Recognition of the hydrolase Sgpp by a designed minibinder

The target is Sgpp, a haloacid dehalogenase-like hydrolase domain-containing protein from flowering plants (Mesangiospermae).

Target sequence: MNRLASDKLPPINGLYKLTKWIEDHGLKKAAVTNAPRPNAELMISKLGLKDFFDVVIVGSECEHAKPYPDPYLKALELLKVSKDHTFICEDSASGIRAGVAAGMPVVGLTTRNPENVLMEANPTMLVKDYEDPKLWSALEELDKKGDSLKTAA

The starting binder has 89 residues: PPPPDDIFDLLLAAGFDPYEFLAADMAVALPPRRRGSGGLTTRQRIMRVELRFLLEEIENSDDASEEERRRKRREFRRVLRQYLASLRQ

Co-folded model of the target and the binder:
Amino acid sequence: MNRLASDKLPPINGLYKLTKWIEDHGLKKAAVTNAPRPNAELMISKLGLKDFFDVVIVGSECEHAKPYPDPYLKALELLKVSKDHTFICEDSASGIRAGVAAGMPVVGLTTRNPENVLMEANPTMLVKDYEDPKLWSALEELDKKGDSLKTAA
Amino acid sequence: PPPPDDIFDLLLAAGFDPYEFLAADMAVALPPRRRGSGGLTTRQRIMRVELRFLLEEIENSDDASEEERRRKRREFRRVLRQYLASLRQ
Repeated sequence: MNRLASDKLPPINGLYKLTKWIEDHGLKKAAVTNAPRPNAELMISKLGLKDFFDVVIVGSECEHAKPYPDPYLKALELLKVSKDHTFICEDSASGIRAGVAAGMPVVGLTTRNPENVLMEANPTMLVKDYEDPKLWSALEELDKKGDSLKTAA
Repeated sequence: PPPPDDIFDLLLAAGFDPYEFLAADMAVALPPRRRGSGGLTTRQRIMRVELRFLLEEIENSDDASEEERRRKRREFRRVLRQYLASLRQ
């Protein structure tokens, strides 16, 4: 892999805000990709996330890749967690379909695909990037002990 | 033709989606809740936030086009139906 291409693909805005929040809460997390394992591992390393993910799931190593649910179901298995307490971040229609088919909420990012294309895959919500206030309202909601959506803002 | 100048073009030419490498493709698990919430799933809680934002956008859309407002109302109704259906399960 040529280093020049890595310099042209900056991380999604707010990525490190999210990874810090995940680490501060001690949460289990998996990378789930249709990319070949060497390419996925190279990019994870380039993003400074070499030891961040508990597991890396490669679609071609599953029985079926995205848009089938298999890679996300494998993530649940290896992390030993329940789908009822897991959410997914995805920026592709194929990945959104995989997450929905696996029975998990999917936060879709419109960083590279238009909203109308992603909406066809039935995401739970769409955000612009990892700094979107809607995402952080959702994370705040998930962090609360009691809940109420009856209060505005 | 000469080879592409960067990894983005090489990945695209090889049939891979290069944006999958920007760390969007992840699953994040939360610990089980012991008390308090009344048993709403992570999915239901995220849907409630989405509904709140959609409603607020519909109510405060002074500078939105009429087509954009109609699109938001359709999306609100879709998410609301899914949320209400999820409560019956």

The site lies between two target strands, around A30 and F87, and extends onto neighbouring loops and helices. Binder residues 25 to 29 form a strand that pairs with both, while the binder's second helix lies near target M125 and L142. All structures and outcomes are computed rather than measured, with each effect judged by comparing predicted interfaces. Every round modifies the reference, meaning the best design so far.

Round 1. The mutations are F16M, E20M and Q82E. Binder F16 rests on target P36, E20 grazes target R112, and Q82 hydrogen-bonds to target N122. Affinity is expected to stay about the same, so the starting design remains the reference. M16 meets target N39 instead, and the other two positions keep their partners.

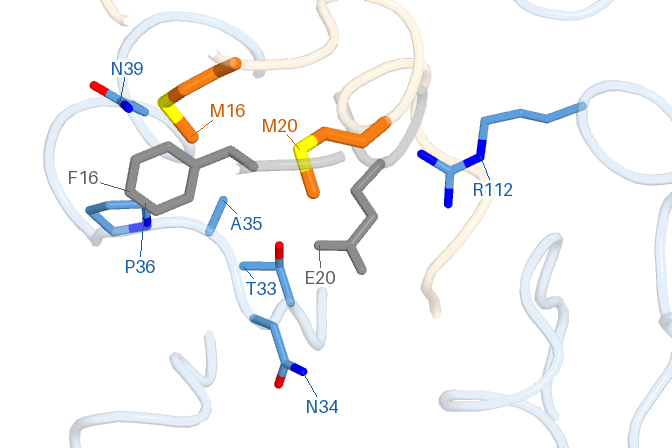
E20M and F16M are shown near target P36, N39 and R112, with old side chains gray, new ones orange and target residues blue. Only one of the repeated predictions is pictured each time, with dashes for its possible hydrogen bonds; the discussion ignores those that don't recur across predictions.

Round 2. E20P is paired with A27L. Binder E20 brushes target R112, while A27 pairs its backbone with target A30 and touches Y72. The combination is expected to enhance affinity and becomes the reference. P20 has no lasting contact, but binder L27 keeps the alanine's interactions and adds target L76, T86, I88 and M104. Leucine probably fills a largely nonpolar pocket, although loop stiffening by proline may also contribute.

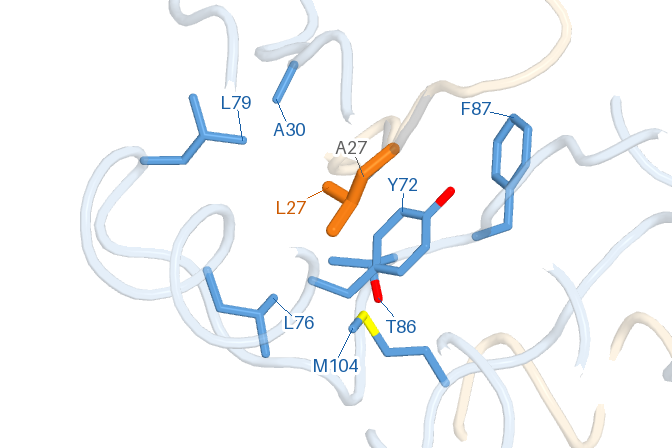
A27L is shown among target Y72, L76, T86 and M104.

Round 3. F16L, F21Y and P31A are made together. Binder F16 now has no regular partner, F21 lies against target N39, A40 and M43, and P31 grazes target L27. These mutations are expected to reduce affinity. Y21 loses the phenylalanine's contacts, while the other positions behave as before. The cost of burying a hydroxyl is a plausible cause, though it is not tested alone.

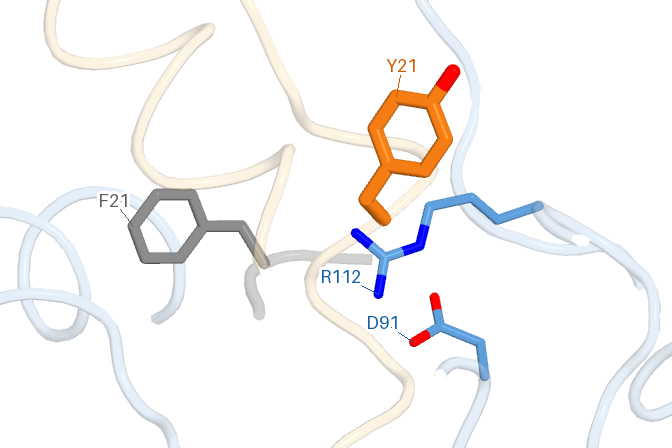
F21Y is shown near target D91 and R112, with the old binder overlaid on the new pose.

Round 4. Y19K accompanies M26S. Binder Y19 leans on target R112, and M26 nestles against target L18, F53 and C89, sharing a backbone hydrogen bond with the last. A large reduction in affinity is expected. The binder adopts a different pose in which neither new residue holds a contact. Serine is probably too small and polar for the pocket, and lysine may repel target R112.

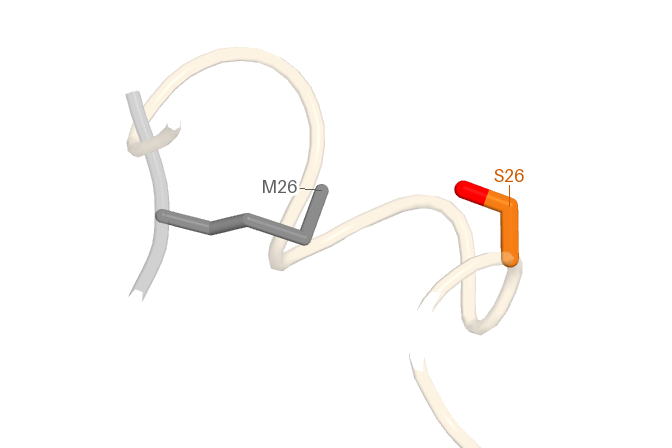
M26S is shown with the old binder overlaid on the new pose.

Round 5. The mutations are L11I and A24L. Binder L11 has no consistent contact, whereas A24 touches target E90 and D91 and bonds to the E90 backbone. Predicted affinity hardly moves, and the reference stands. I11 brushes target M43, and L24 turns toward target L15, L47 and F53. The new nonpolar packing may offset the lost backbone bond.

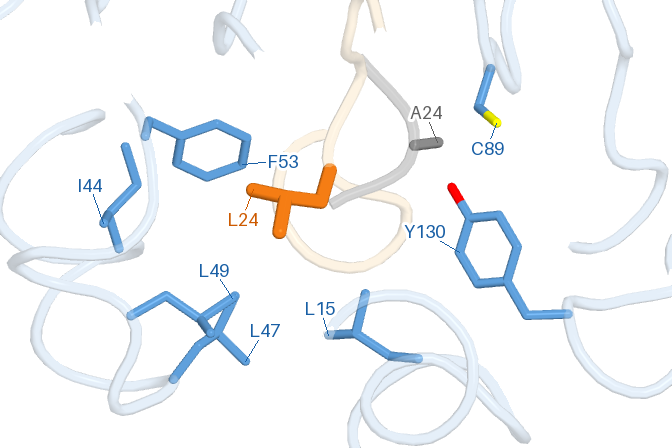
A24L is shown beside target L15, L47 and F53.

Round 6. A23V is combined with V28K. Binder A23 contacts target L15 and Y130, while V28 sits among target I22, L27 and F87, pairing with the F87 backbone. The pair is expected to reduce affinity sharply. Both positions disengage and the binder docks differently, plausibly because a charged lysine cannot be accommodated among those hydrophobic residues. Crowding by V23 is also possible.

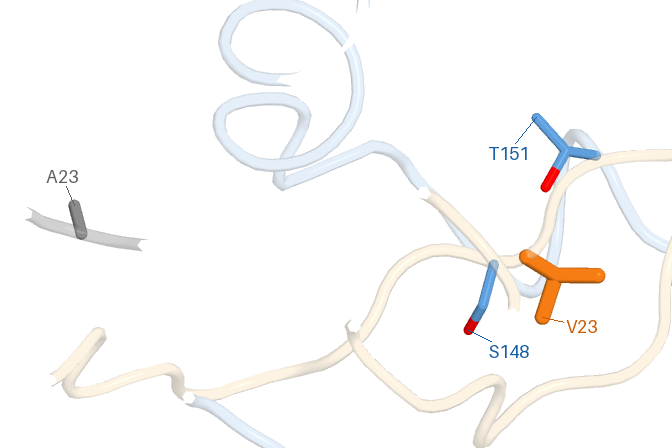
A23V is shown near target S148 and T151, with the old binder overlaid on the new pose.

Round 7. This round introduces L22Q, T42I and R69K. Binder L22 touches target L9, T42 hydrogen-bonds to target D84 and contacts H85, T86 and L142, and R69 has no partner. Enhanced affinity is expected, and all three mutations enter the reference. Q22 adds target I12, I42 retains only target H85 and L142, and K69 stays free. These contacts do not clearly explain the gain, but binder F21 now reaches target A31 and I44, suggesting a better seated loop.

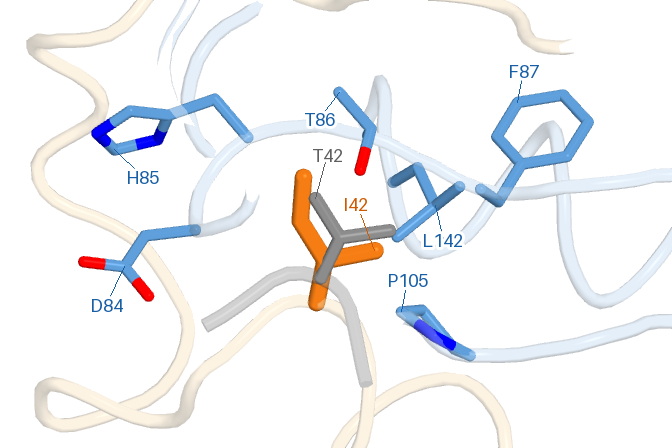
T42I is shown with target D84, H85, T86 and L142.

Round 8. F21V, D25L and E50W come together. Binder F21 fits against target A31, T33, I44 and F53, and D25 pairs with the target V32 backbone. Binder D25 and E50 form salt bridges to target K66 and K134, respectively. The set is expected to reduce affinity. In a shifted pose, V21 meets target A40, M43 and I44, L25 pairs with target C89, and W50 spreads around target M125. This packing apparently fails to make up for the lost salt bridges and displaced loop.

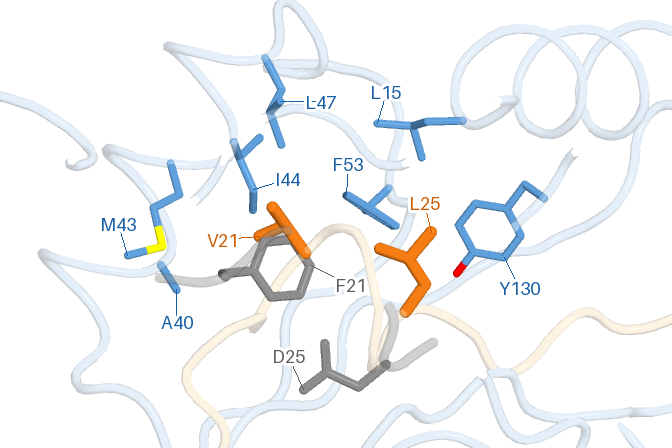
D25L and F21V are shown near target A40, M43, I44 and F53.

Round 9. The mutations are A24N, I46Y and Q82Y. Binder A24 bonds to the backbone of target E90 and D91, I46 rests on target P105, T124, M125 and L142, and Q82 bonds to target N122. Expected affinity falls steeply. N24 bonds to target D91 but loses the backbone pairing, Y46 moves toward target F87, V107 and A138, and Y82 merely grazes target N122. Lost hydrogen bonds and excess bulk at position 46 could both be responsible.

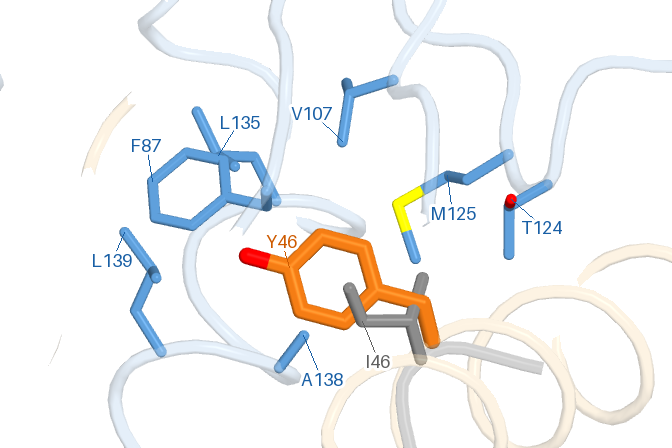
I46Y is shown among target F87, V107, M125 and A138.

Round 10. V28A and E50S shorten two side chains. Binder V28 contacts target I22, L27 and F87, while E50 lies on target M125 and pairs with the charge of K134. Together they are expected to reduce affinity. A28 retains only target F87, and S50 trades the salt bridge for a bond to the target T124 backbone. Strand pairing at position 28 survives, so the loss probably comes from the side chains.

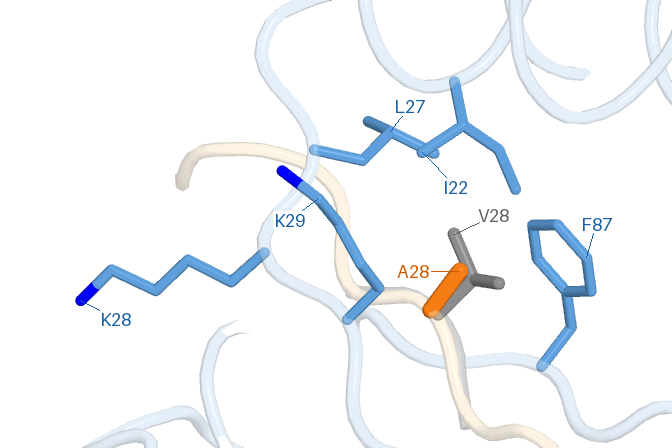
V28A is shown beside target I22, L27 and F87.

Round 11. D6Y is paired with I46D. Binder D6 has no settled contact, and I46 covers the patch around target P105, M125 and L142. The variant is expected to have greatly reduced affinity. No reliable pose emerges, so its contacts cannot be read, but a carboxylate on this hydrophobic patch is the likelier cause.

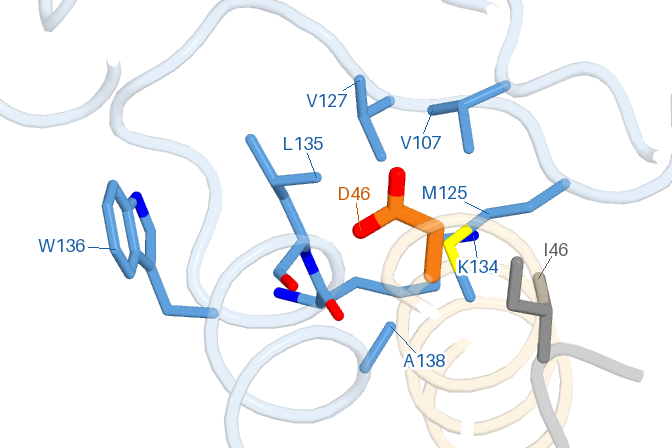
I46D is shown near target V107, M125 and A138, with the variant overlaid on the earlier pose.

Round 12. F8W, L27M and R43A are introduced. Binder F8 is unengaged, binder L27 occupies the pocket by target Y72, and R43 contacts target G103, M104 and P105. No appreciable change in affinity is predicted, and the reference is kept. W8 stays free, M27 adds target A75 and L79, and A43 keeps only target P105. The pose shifts and sheds contacts with target R112, so gains and losses may cancel.

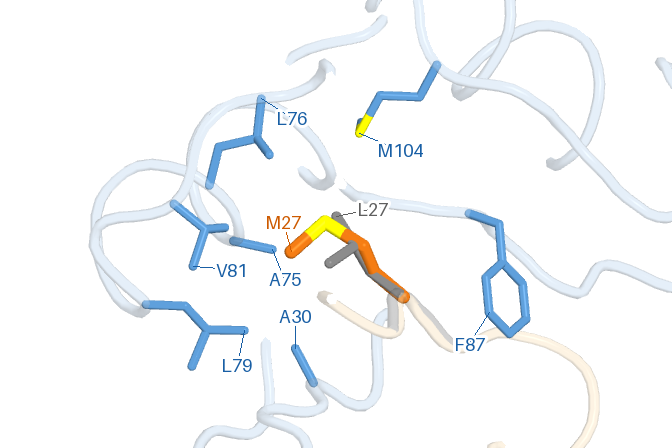
L27M is shown among target A75, L76, L79 and M104.

Round 13. The mutations are P20V, A24R and R33S. Binder P20 now touches target L9 and M43, A24 pairs with target E90 and D91, and R33 has no stable partner. They are expected to reduce affinity substantially. V20 and S33 make only glancing contacts, while R24 forms a salt bridge with target D91 but approaches the like charge of target R112. Binder F21 also loses target A31, I44 and F53, so repulsion and loop rearrangement may outweigh the bridge.

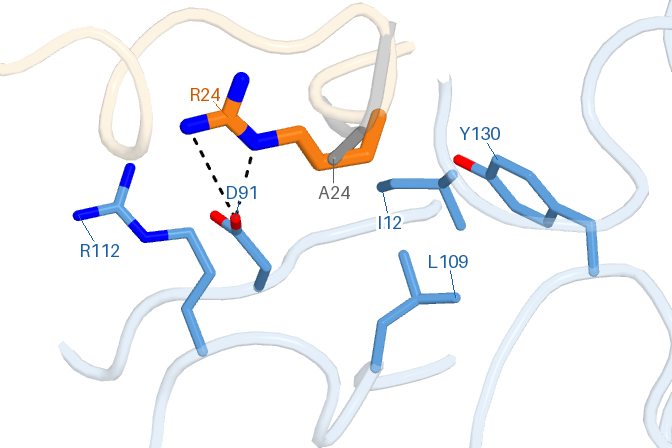
A24R is shown with target I12, D91, L109 and R112.

Round 14. A24V accompanies L30K. Binder A24 lies along target E90 and D91, and L30 sits between target L27 and L142. Much lower affinity is expected. V24 turns to target F53, and binder F21 again loses packing. K30 exchanges its packing on target L142 for a hydrogen bond to that residue's backbone, probably a poor trade in nonpolar surroundings, although the two mutations are not separated here.

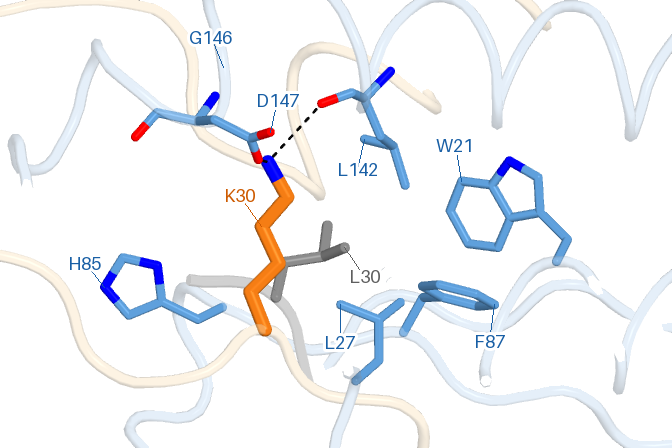
L30K is shown near target L27, H85 and L142.

Round 15. F21W is combined with R43N. Binder F21 contacts target A31, T33, I44 and F53, while R43 bonds to the target G103 backbone and rests on M104 and P105. This pair is expected to reduce affinity. W21 gains target M43 but loses T33 and F53, and N43 keeps target P105 while bonding to T124. The indole may be too large, or the asparagine too short.

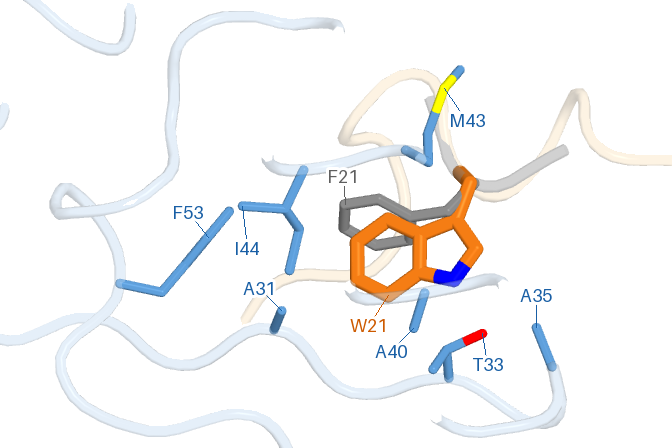
F21W is shown among target A31, T33, M43, I44 and F53.

Round 16. F16Y, P20E and V28I are made together. Binder F16 touches target P36 and S60, P20 touches target L9 and M43, and V28 fills the pocket by target I22. Expected affinity is essentially unchanged, and the mutations are not adopted. Y16 disengages, E20 bonds to the target A35 backbone, and I28 reproduces the valine's contacts. The tolerated return of glutamate suggests that A27L mattered more in round 2.

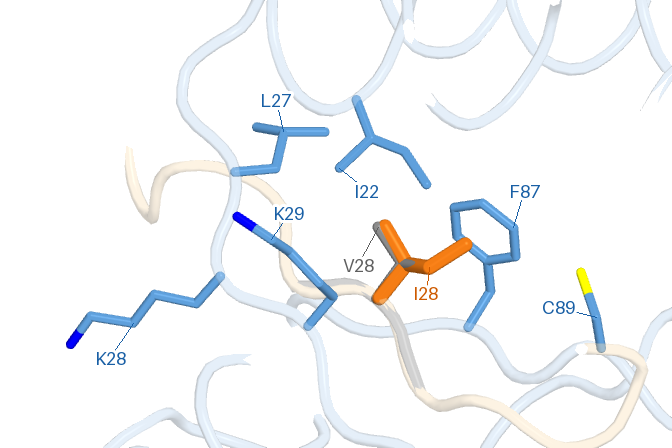
V28I is shown beside target I22, L27 and F87.

Round 17. The mutations are L11V, Y19E and A24V. Binder L11, Y19 and A24 rest on target P36, R112 and D91, respectively. Affinity is predicted to hold roughly level, leaving the reference in place. V11 moves to target L42, E19 stays on target R112, and V24 meets target L15 and F53. Because A24V is tolerated here, L30K becomes the likelier cause of the loss in round 14.

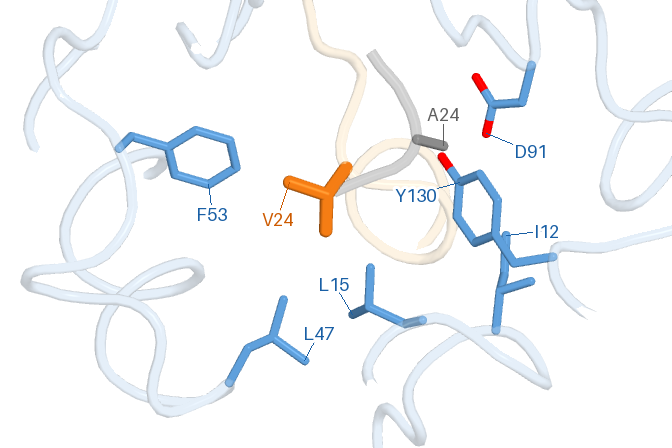
A24V is shown near target L15, F53 and D91.

Round 18. A29P is paired with R52P. Binder A29 bonds to the target K28 backbone and touches V81, while R52, in the second helix, grazes target S137. The prolines are expected to reduce affinity severely. The pose shifts, P29 only skims target L27 and L142, and P52 holds no contact. Proline lacks an amide hydrogen, so it probably disrupts the strand pairing, the helix or both.

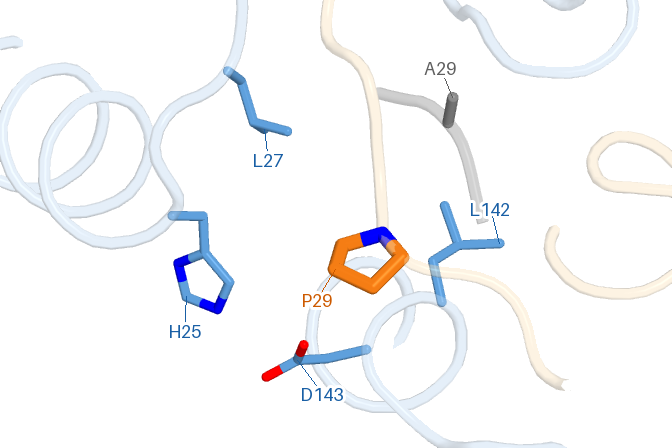
A29P is shown near target L27 and L142, with the old binder overlaid on the new pose.

The best design is the reference established in round 7, which carries E20P, L22Q, A27L, T42I and R69K. Its interface is modelled with confidence, and its predicted affinity is far above that of the starting design.

Final sequence: PPPPDDIFDLLLAAGFDPYPFQAADMLVALPPRRRGSGGLTIRQRIMRVELRFLLEEIENSDDASEEEKRRKRREFRRVLRQYLASLRQ

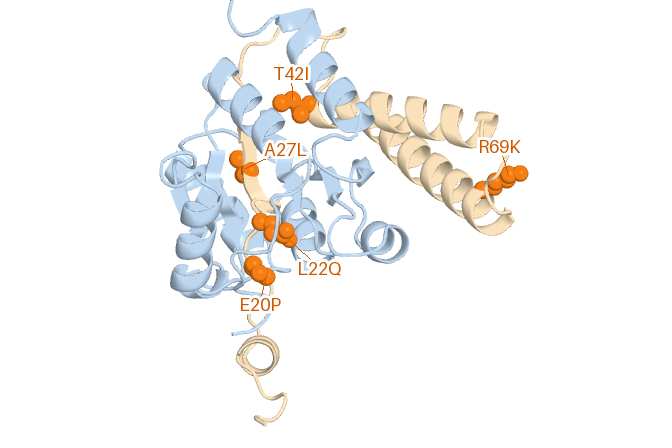
The final complex is shown with the target pale blue, the binder pale orange and the side chains that differ from the start as orange spheres.

For this target, the predictions favor a binder strand at positions 25 to 29 that hydrogen-bonds along both edges and fills the adjoining pockets with nonpolar side chains: methionine at 26, leucine or methionine at 27, and valine or isoleucine at 28. Around the strand they favor phenylalanine at 21, leucine at 30 and isoleucine at 46, with acidic residues at 25 and 50 facing target K66 and K134. Binder position 24 suits alanine and can accept leucine or valine.

Since the mutations come in groups, the cautions are inferences. The predictions disfavor charged or small polar residues at the hydrophobic anchors, trimming valine 28 to alanine, tyrosine at 21 or 46, valine or tryptophan at 21, asparagine or arginine at 24, and proline within the strand or second helix.